An arginine on a helix of the molybdopterin synthase sulfur carrier subunit from Actinomycetes marks the site examined here, where it meets the heavy chain of an antibody Fv. All structures and outcomes are computed rather than measured, with each shift in binding reflecting how a structure prediction model rates that variant's interface.

Target sequence: MSGGVTVRVPRALASIVGGERSVHVPLDTASTVSHVLDVLAGEFPVLGRRIRDETGALRRYVNVYVDGEDVRLLGGVGTAVAPGQELQILQSVAGG

Starting design: VH: QVQLVQSGAEVKKPGSSVKVSCKASGYNFKYMVLEWVRQAPGQGLEWMGIISPIMDIIDYNQRFKGRVTITADESTSTAYMELSSLRSEDTAVYYCARLPTGTEILMDLWGQGTLVTVSS VL: DIVMTQTPLSLSVTPGQPASISCRSSQSLVDDKGNTYLHWYLQKPGQSPQLLIYELSNRASGVPDRFSGSGSGTDFTLKISRVEAEDVGVYYCMQYKRKPPTFGQGTKLEIK

Predicted structure:
Amino acid sequence: MSGGVTVRVPRALASIVGGERSVHVPLDTASTVSHVLDVLAGEFPVLGRRIRDETGALRRYVNVYVDGEDVRLLGGVGTAVAPGQELQILQSVAGG
Amino acid sequence: QVQLVQSGAEVKKPGSSVKVSCKASGYNFKYMVLEWVRQAPGQGLEWMGIISPIMDIIDYNQRFKGRVTITADESTSTAYMELSSLRSEDTAVYYCARLPTGTEILMDLWGQGTLVTVSS
Amino acid sequence: DIVMTQTPLSLSVTPGQPASISCRSSQSLVDDKGNTYLHWYLQKPGQSPQLLIYELSNRASGVPDRFSGSGSGTDFTLKISRVEAEDVGVYYCMQYKRKPPTFGQGTKLEIK
Repeated sequence: MSGGVTVRVPRALASIVGGERSVHVPLDTASTVSHVLDVLAGEFPVLGRRIRDETGALRRYVNVYVDGEDVRLLGGVGTAVAPGQELQILQSVAGG
Repeated sequence: QVQLVQSGAEVKKPGSSVKVSCKASGYNFKYMVLEWVRQAPGQGLEWMGIISPIMDIIDYNQRFKGRVTITADESTSTAYMELSSLRSEDTAVYYCARLPTGTEILMDLWGQGTLVTVSS
Repeated sequence: DIVMTQTPLSLSVTPGQPASISCRSSQSLVDDKGNTYLHWYLQKPGQSPQLLIYELSNRASGVPDRFSGSGSGTDFTLKISRVEAEDVGVYYCMQYKRKPPTFGQGTKLEIK
């Protein structure tokens, strides 16, 4: 069972996911960004608190991309994600 | 333009502490991600730690944990690195460097460096 | 810690000639998606380090196309197709796949 999603983590947050820049999240079938982030937060609670607020929305200074597409321009955390895809979590550009 | 300006050179005795400042301008400091890297004379580069004010994250290279403290003062747009219990092998040039938000894979802007000399 | 080993440690090149610098990591720098967590920096005499190549092969802003990076897994190469006088300095590879980020010991490039 090698299916899943590769999640690239910001350099500032690498230490709270074991010091690695990417984390594998197992997935059998297509799901959502929200689900992938829930799995990450279950394993790395501090990461979860840094990327989403109490309502489950992405914090305003956090951007998430699925295979390079900004999820805010799609379905937000409800955006579809399938095994073999990549999530990239980045801190947003300041001052914009 | 974005600039990182560090405090001046220091000469210290073994066992003391040094606090190096890194003042940022031309950028919203709260969103700045800064890293600290040092370079002993004639040697390579060594990563010391990282701070992200907006993410409320401070982290250290384990080999310095317990001796290094990284802080930031948003009101003056200044980050600080303090190294305690100084030894002769801590003689180095200390750099702060920006990791730009949005790409976070780069140290694309470096301060001018601060020479800290530790001698008896 | 991931150890980064550079060869050669010193390189003397006639202007206009190519140069090649090798970097080897003690662990793979590639993730499951093929992302390679390797940078190259140049420190010119009397200056702070400056980013040259990021994520294996991407040139930083303002870096001439005579600089290129390549490699796989644990073996990486920086090439300069035609060395110029402004290229003198110390070249460092850096991994950022695993904390702490670590640098190679450096390769000093000089002009003959």

Numbering is sequential along each chain. Binder residues carry the prefix VH or VL, and all others, including that arginine, Arg11, belong to the target.

## Step 1: VL 98

VL p.Arg98Gln is predicted to be severely damaging. In CDR-L3, the original arginine lies against Glu20 and forms a salt bridge with it. The variant cannot be placed reliably on the target, so it is unclear whether charge, packing or something else is responsible. The starting design is retained.

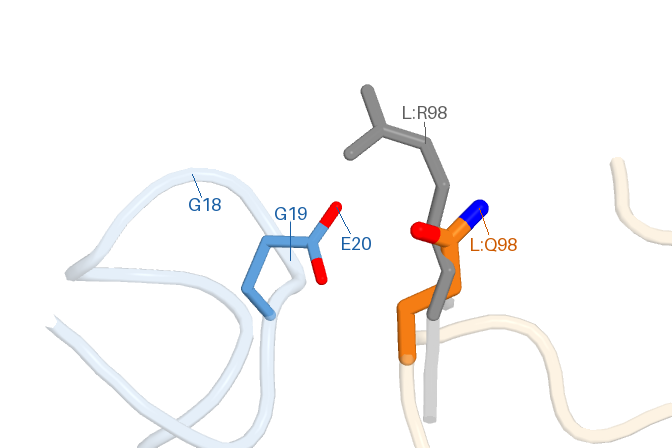
VL p.Arg98Gln is overlaid on the earlier pose, with the old side chain gray, the new one orange, and target Gly18, Gly19 and Glu20 blue. These views use one predicted model apiece and draw its polar contacts as dashes; the description keeps to bonds found in a majority of the models.

## Step 2: VH 35 and 56

Together, VH p.Glu35Asp and VH p.Asp56Leu are predicted to be highly damaging. VH Glu35 in CDR-H1 forms a salt bridge with Arg11, while VH Asp56 in CDR-H2 hydrogen-bonds through its backbone to Arg50. The shorter aspartate might reach Arg11 poorly, and leucine removes a negative charge near Arg50. No dependable complex emerges to test either idea, and neither change is kept.

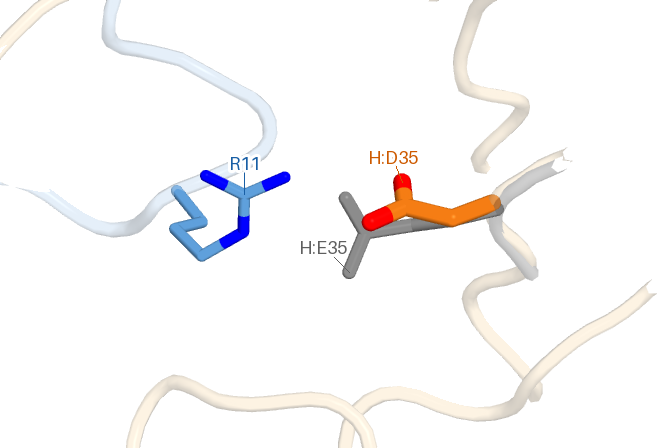
VH p.Glu35Asp is superimposed on the earlier pose beside target Arg11.

## Step 3: VH 50 and 52

The pairing of VH p.Ile50Thr with VH p.Ser52Met is also predicted to be severely damaging. In CDR-H2, VH Ile50 rests against Arg11 and Ala12, and VH Ser52 hydrogen-bonds to Gln91. Threonine offers less nonpolar surface, while methionine replaces a small hydroxyl side chain with a long one. Either could disturb the fit, but the variant's binding mode is uncertain. The starting design stands.

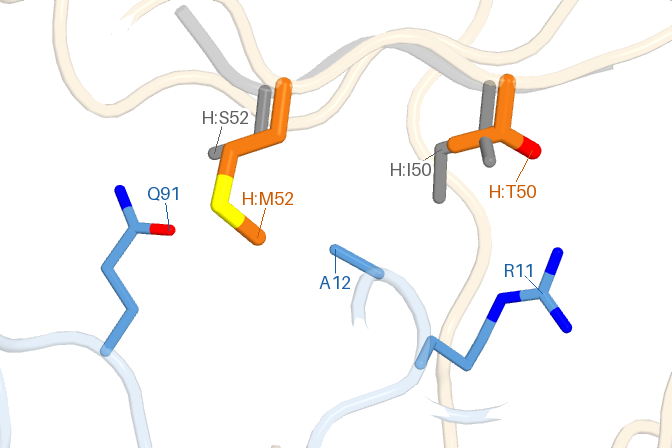
VH p.Ile50Thr and VH p.Ser52Met are laid onto the earlier pose near target Arg11, Ala12 and Gln91.

## Step 4: VH 106

VH p.Leu106Asp is predicted to be strongly advantageous. The CDR-H3 leucine has no consistent contact with the target, whereas aspartate forms a salt bridge with Arg11. Nearby, VH Glu104 gains packing against Arg8 and salt bridges to Arg8 and Arg21. The benefit probably comes from giving Arg11 another acidic partner, which may also settle the loop against this basic surface. The variant becomes the best design so far.

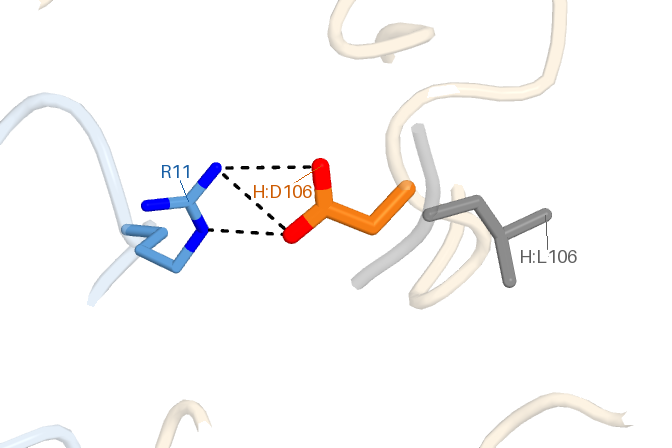
VH p.Leu106Asp is shown with target Arg11.

## Step 5: VH 57 and 102

Combining VH p.Ile57Leu and VH p.Gly102Val is predicted to be highly damaging. VH Ile57 sits against the hydrophobic Leu13 and Ile16, and VH Gly102 in CDR-H3 shares a backbone-to-backbone hydrogen bond with Gln91. Leucine branches differently from isoleucine, and valine restricts a backbone that glycine leaves flexible. Without a trustworthy model of the complex, either remains a possible cause. Both changes are dropped.

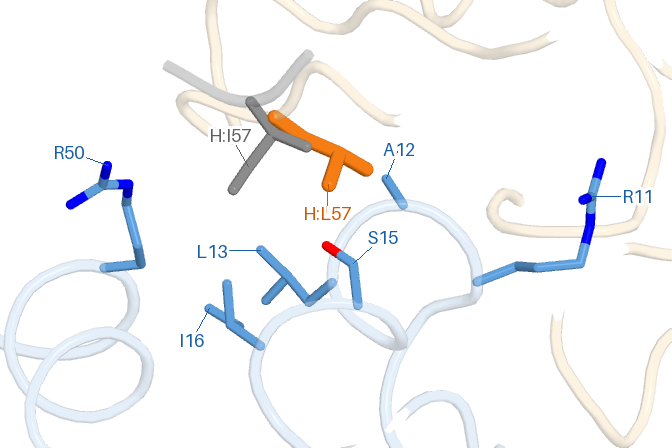
VH p.Ile57Leu is overlaid on the earlier pose among target residues including Leu13, Ser15 and Ile16.

## Step 6: VH 104

VH p.Glu104Asn is predicted to be advantageous. The glutamate packs against Arg8, forms salt bridges with Arg8 and Arg21, and hydrogen-bonds to Gln88. Asparagine keeps only the bond to Gln88, while elsewhere VL Asp32 comes to touch Met1 and VL Tyr96 meets Ala14. The contacts do not readily explain why giving up salt bridges helps, although a compact polar side chain may fit more easily here. The change is carried forward.

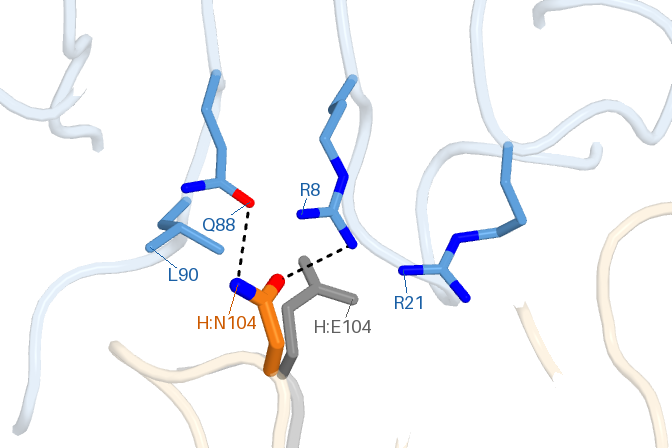
VH p.Glu104Asn appears with target Arg8, Arg21, Gln88 and Leu90.

## Step 7: VH 104 and VL 37

Made together, VH p.Asn104Leu and VL p.Tyr37His are predicted to be damaging. Leucine touches Arg8 but cannot hydrogen-bond to Gln88. In CDR-L1, histidine preserves the tyrosine's hydrogen bond to Arg8 but loses its packing against Arg8 and Arg21. VL Lys33 also loses its bond to the Gly84 backbone, and new hydrogen bonds elsewhere, to Ser15 and Ser22, apparently fail to compensate. The cost cannot be assigned to either change alone, and neither is kept.

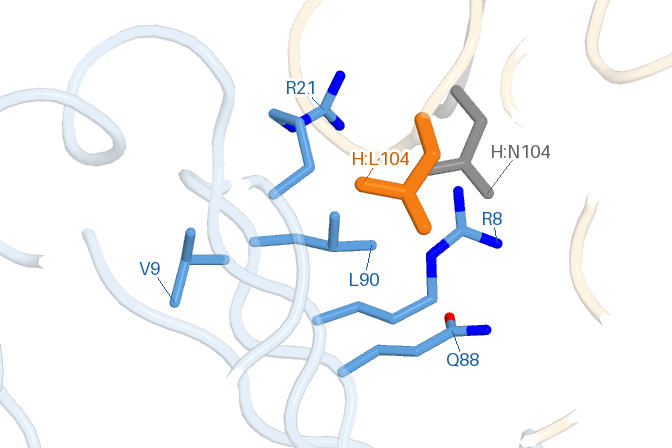
VH p.Asn104Leu is drawn with target Arg8, Val9, Arg21, Gln88 and Leu90.

## Step 8: VH 55 and VL 96

VH p.Met55Phe with VL p.Tyr96Asp is predicted to be advantageous. In CDR-H2, phenylalanine keeps the methionine's contacts with Leu13, Tyr61 and Gln91 and its backbone hydrogen bond to Arg50, and it also reaches Val62. In CDR-L3, aspartate gives up the tyrosine's contact with Ala14 but stays against Arg11 and Arg21, now forming salt bridges with them. Fuller hydrophobic packing and better charge pairing are both plausible contributors, though their shares are unknown. Both changes enter the best design so far.

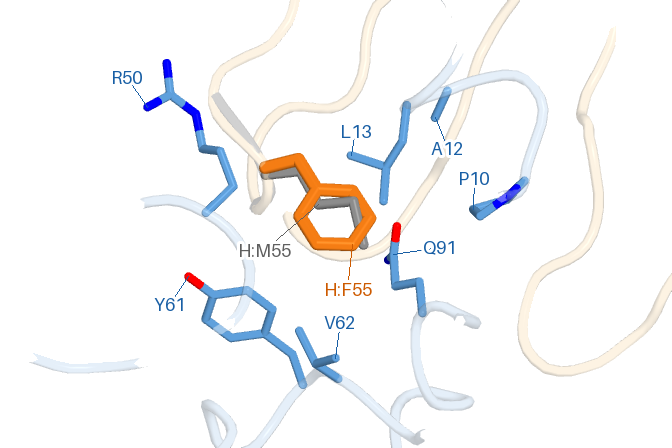
VH p.Met55Phe is shown among target residues including Leu13, Arg50, Tyr61, Val62 and Gln91.

## Step 9: VH 27

VH p.Tyr27Val is predicted to be tolerated, with essentially no effect. The CDR-H1 tyrosine leans on Ala94 and hydrogen-bonds to its backbone, whereas valine makes no lasting contact. VH Tyr31 meanwhile picks up Gly95. The bond to the target's C-terminal tail seems to contribute little, and the best design so far is unchanged.

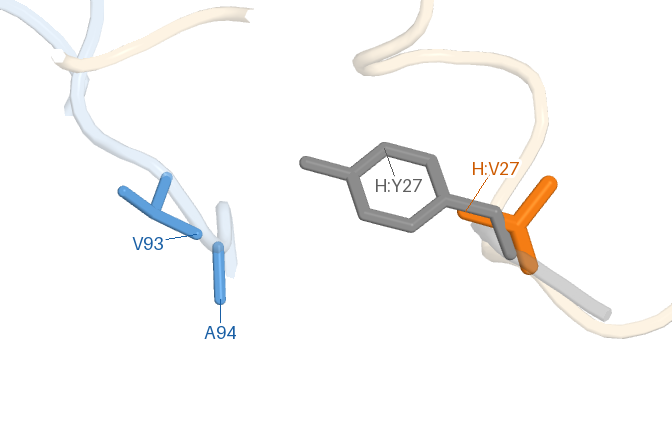
VH p.Tyr27Val appears beside target Val93 and Ala94.

## Step 10: VH 55 and VL 101

Jointly, VH p.Phe55Asn and VL p.Pro101Lys are predicted to be severely damaging. Asparagine retains the Leu13 contact and the backbone bond to Arg50 but loses Tyr61, Val62 and Gln91. The CDR-L3 proline only grazes Arg11, whereas lysine presses a positive charge against it. The salt bridge from VH Glu35 to Arg11 disappears, as do the VH Tyr31 backbone bond to Gln91 and the VH Ile50 contact with Ala12. Poorer packing and charge repulsion may both contribute, and the pair is discarded.

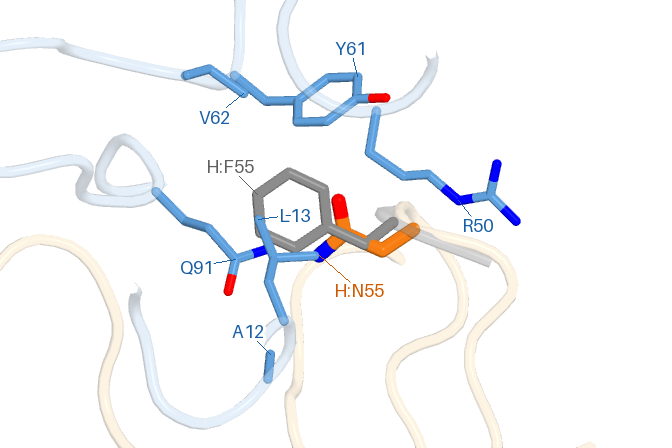
VH p.Phe55Asn is drawn with target Ala12, Leu13, Arg50, Tyr61, Val62 and Gln91.

## Step 11: VL 33

VL p.Lys33Gln is predicted to be neutral. Like the CDR-L1 lysine, glutamine lies against Thr6 and Glu86 and hydrogen-bonds to the Gly84 backbone, and it adds a bond to the Gln85 backbone. A positive charge therefore seems unnecessary, despite the neighboring Glu86. Lysine stays.

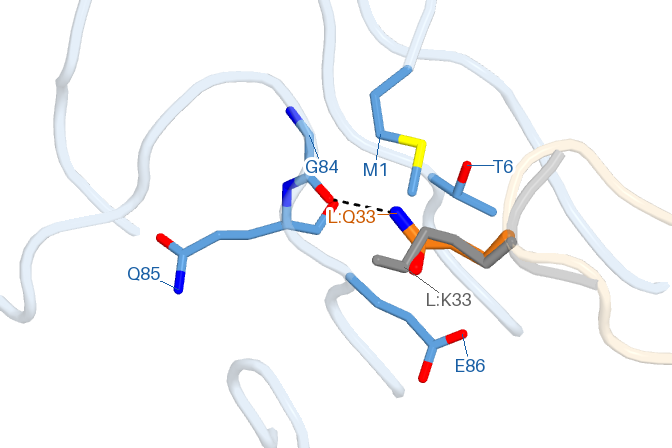
VL p.Lys33Gln is shown with target Met1, Thr6, Gly84, Gln85 and Glu86.

## Step 12: VH 33 and VL 31

The combination of VH p.Val33Thr and VL p.Asp31Asn is predicted to be tolerated, without benefit. Valine packs against Ala12, while threonine only brushes Ala12 and Gln91. Asparagine removes the aspartate's negative charge near Glu86 and adds a hydrogen bond to the existing Ser22 contact. VL Tyr37 also bonds to Ser22, but VH Ile57 loses Leu13. These gains and losses may cancel or may each be minor. Neither change is adopted.

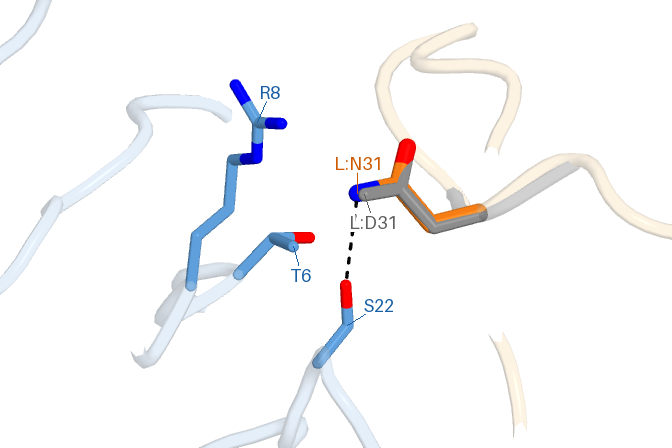
VL p.Asp31Asn appears with target Thr6, Arg8 and Ser22.

## Step 13: VL 33

For VL p.Lys33His, the prediction is again neutral. Histidine keeps the contacts with Thr6 and Glu86 and adds Gln85, but it lacks the lysine's hydrogen bond to Gly84. A salt bridge between VH Asp56 and Arg50 is also lost, suggesting that neither interaction is essential. The change is not carried forward.

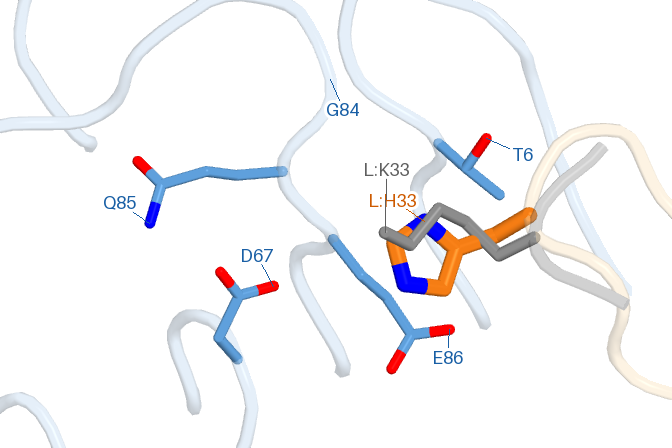
VL p.Lys33His is drawn with target Thr6, Asp67, Gly84, Gln85 and Glu86.

## Step 14: VL 98

VL p.Arg98Ile is predicted to be tolerated, with no appreciable difference. Isoleucine still lies against Glu20 but cannot form the salt bridge, so that charge pair appears dispensable here. The contrast with glutamine in step 1 could reflect better packing by isoleucine, or an interface that now has more support elsewhere. Arginine is retained.

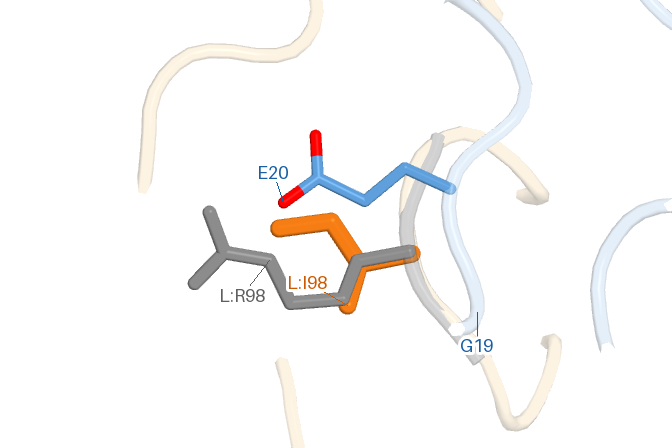
VL p.Arg98Ile is shown beside target Gly19 and Glu20.

## Step 15: VH 101 and VL 97

Together, VH p.Thr101Val and VL p.Lys97Leu are predicted to be neutral. Valine, similar in shape to threonine, stays against Gln91 but loses the hydrogen bond to the Ser92 backbone. Leucine gives up the lysine's salt bridge with Glu20 while preserving the backbone-to-backbone bond with Arg21. VH Tyr31 also loses touch with Ala94. Shape and backbone pairing may matter more at these positions than side-chain polarity. Neither change is kept.

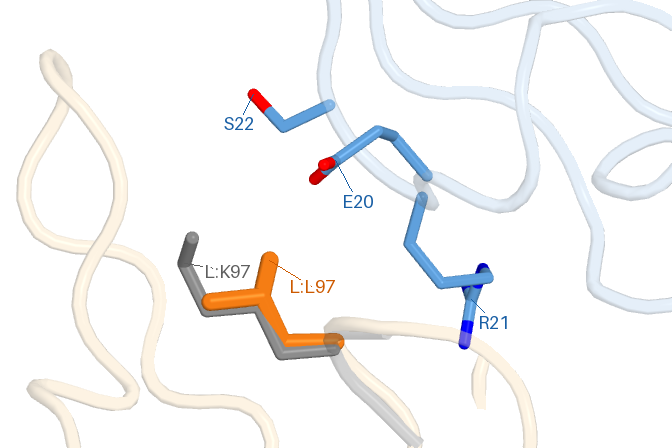
VL p.Lys97Leu appears with target Glu20, Arg21 and Ser22.

## Step 16: VH 27

VH p.Tyr27Asn is predicted to be tolerated, on a par with the best design so far. The tyrosine's packing and hydrogen bond at Ala94 vanish, and asparagine finds no stable partner, while VH Tyr31 gains contact with Tyr61. As with valine in step 9, the position appears peripheral. Tyrosine stays.

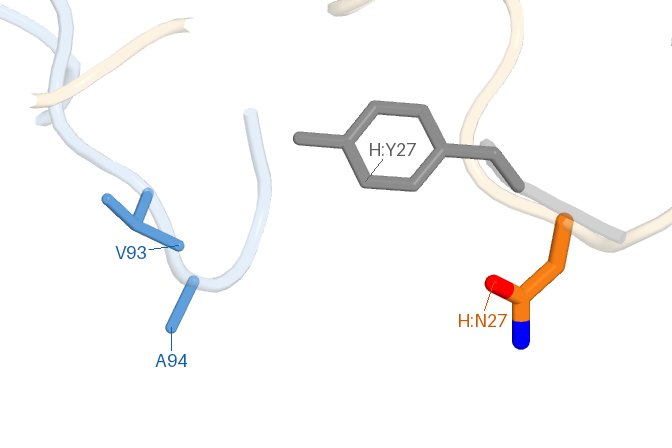
VH p.Tyr27Asn is drawn beside target Val93 and Ala94.

## Step 17: VH 52 and VL 33

Pairing VH p.Ser52Val with VL p.Lys33Arg is predicted to be neutral. Serine by now only skims Ala12 and Gln91, and valine packs against Ala12. Arginine keeps the lysine's contacts and adds a salt bridge to Asp67. Elsewhere VH Phe55 gains packing against Arg50, but VH Asp56 loses its hydrogen bond and salt bridge to that residue, and VH Ile57 loses Leu13. The added contacts may be offset by these losses in CDR-H2, and the changes are not adopted.

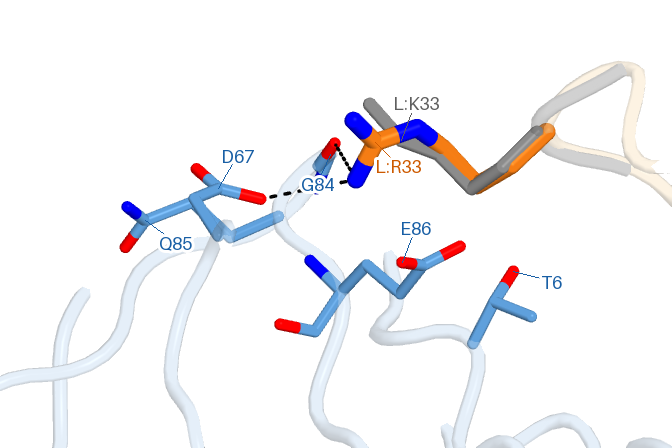
VL p.Lys33Arg is shown with target Thr6, Asp67, Gly84, Gln85 and Glu86.

## The resulting design

The overall best design is the one from step 8, which is predicted to bind far better than the start. It carries VH p.Met55Phe, VH p.Glu104Asn, VH p.Leu106Asp and VL p.Tyr96Asp.

Final design: VH: QVQLVQSGAEVKKPGSSVKVSCKASGYNFKYMVLEWVRQAPGQGLEWMGIISPIFDIIDYNQRFKGRVTITADESTSTAYMELSSLRSEDTAVYYCARLPTGTNIDMDLWGQGTLVTVSS VL: DIVMTQTPLSLSVTPGQPASISCRSSQSLVDDKGNTYLHWYLQKPGQSPQLLIYELSNRASGVPDRFSGSGSGTDFTLKISRVEAEDVGVYYCMQDKRKPPTFGQGTKLEIK

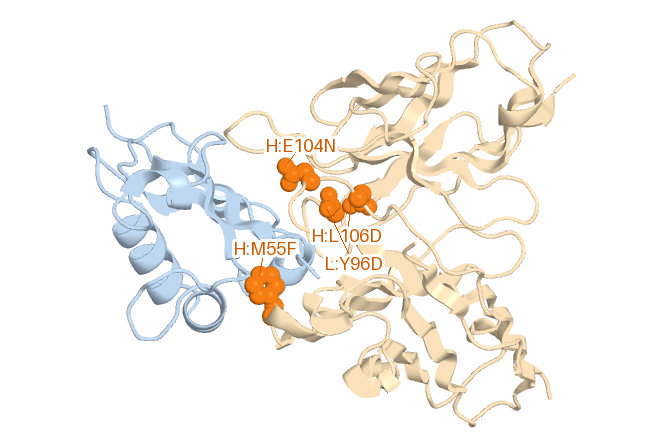
The whole final complex is shown with the target pale blue, the binder pale orange, and the side chains that differ from the start as orange spheres.

## What the target wants from a binder

The predictions favor acidic side chains around Arg11. VH Asp106 has the clearest support, since it is tested alone, and it is joined by VH Glu35 and by VL Asp96, which also pairs with Arg21. Acid is not preferred beside every arginine, however: at VH 104, a neutral asparagine bonded to Gln88 fares better than glutamate.

They also favor a large hydrophobic side chain at VH 55 against Leu13, Tyr61 and Val62, with VH Ile50 and VH Ile57 along the helix, VH Gly102 at the Gln91 backbone, and VL Tyr37 against Arg8 and Arg21. These preferences come from paired changes and are less certain. VH 27 and VL 33 accept varied side chains, and the salt bridges to Glu20 appear individually dispensable in the final design.

The predictions argue against a positive charge at VL 101 beside Arg11 combined with a small polar residue at VH 55. They also suggest caution with glutamine at VL 98 and, on paired evidence alone, with shortening VH Glu35, placing leucine at VH 56 or VH 104, or placing methionine at VH 52.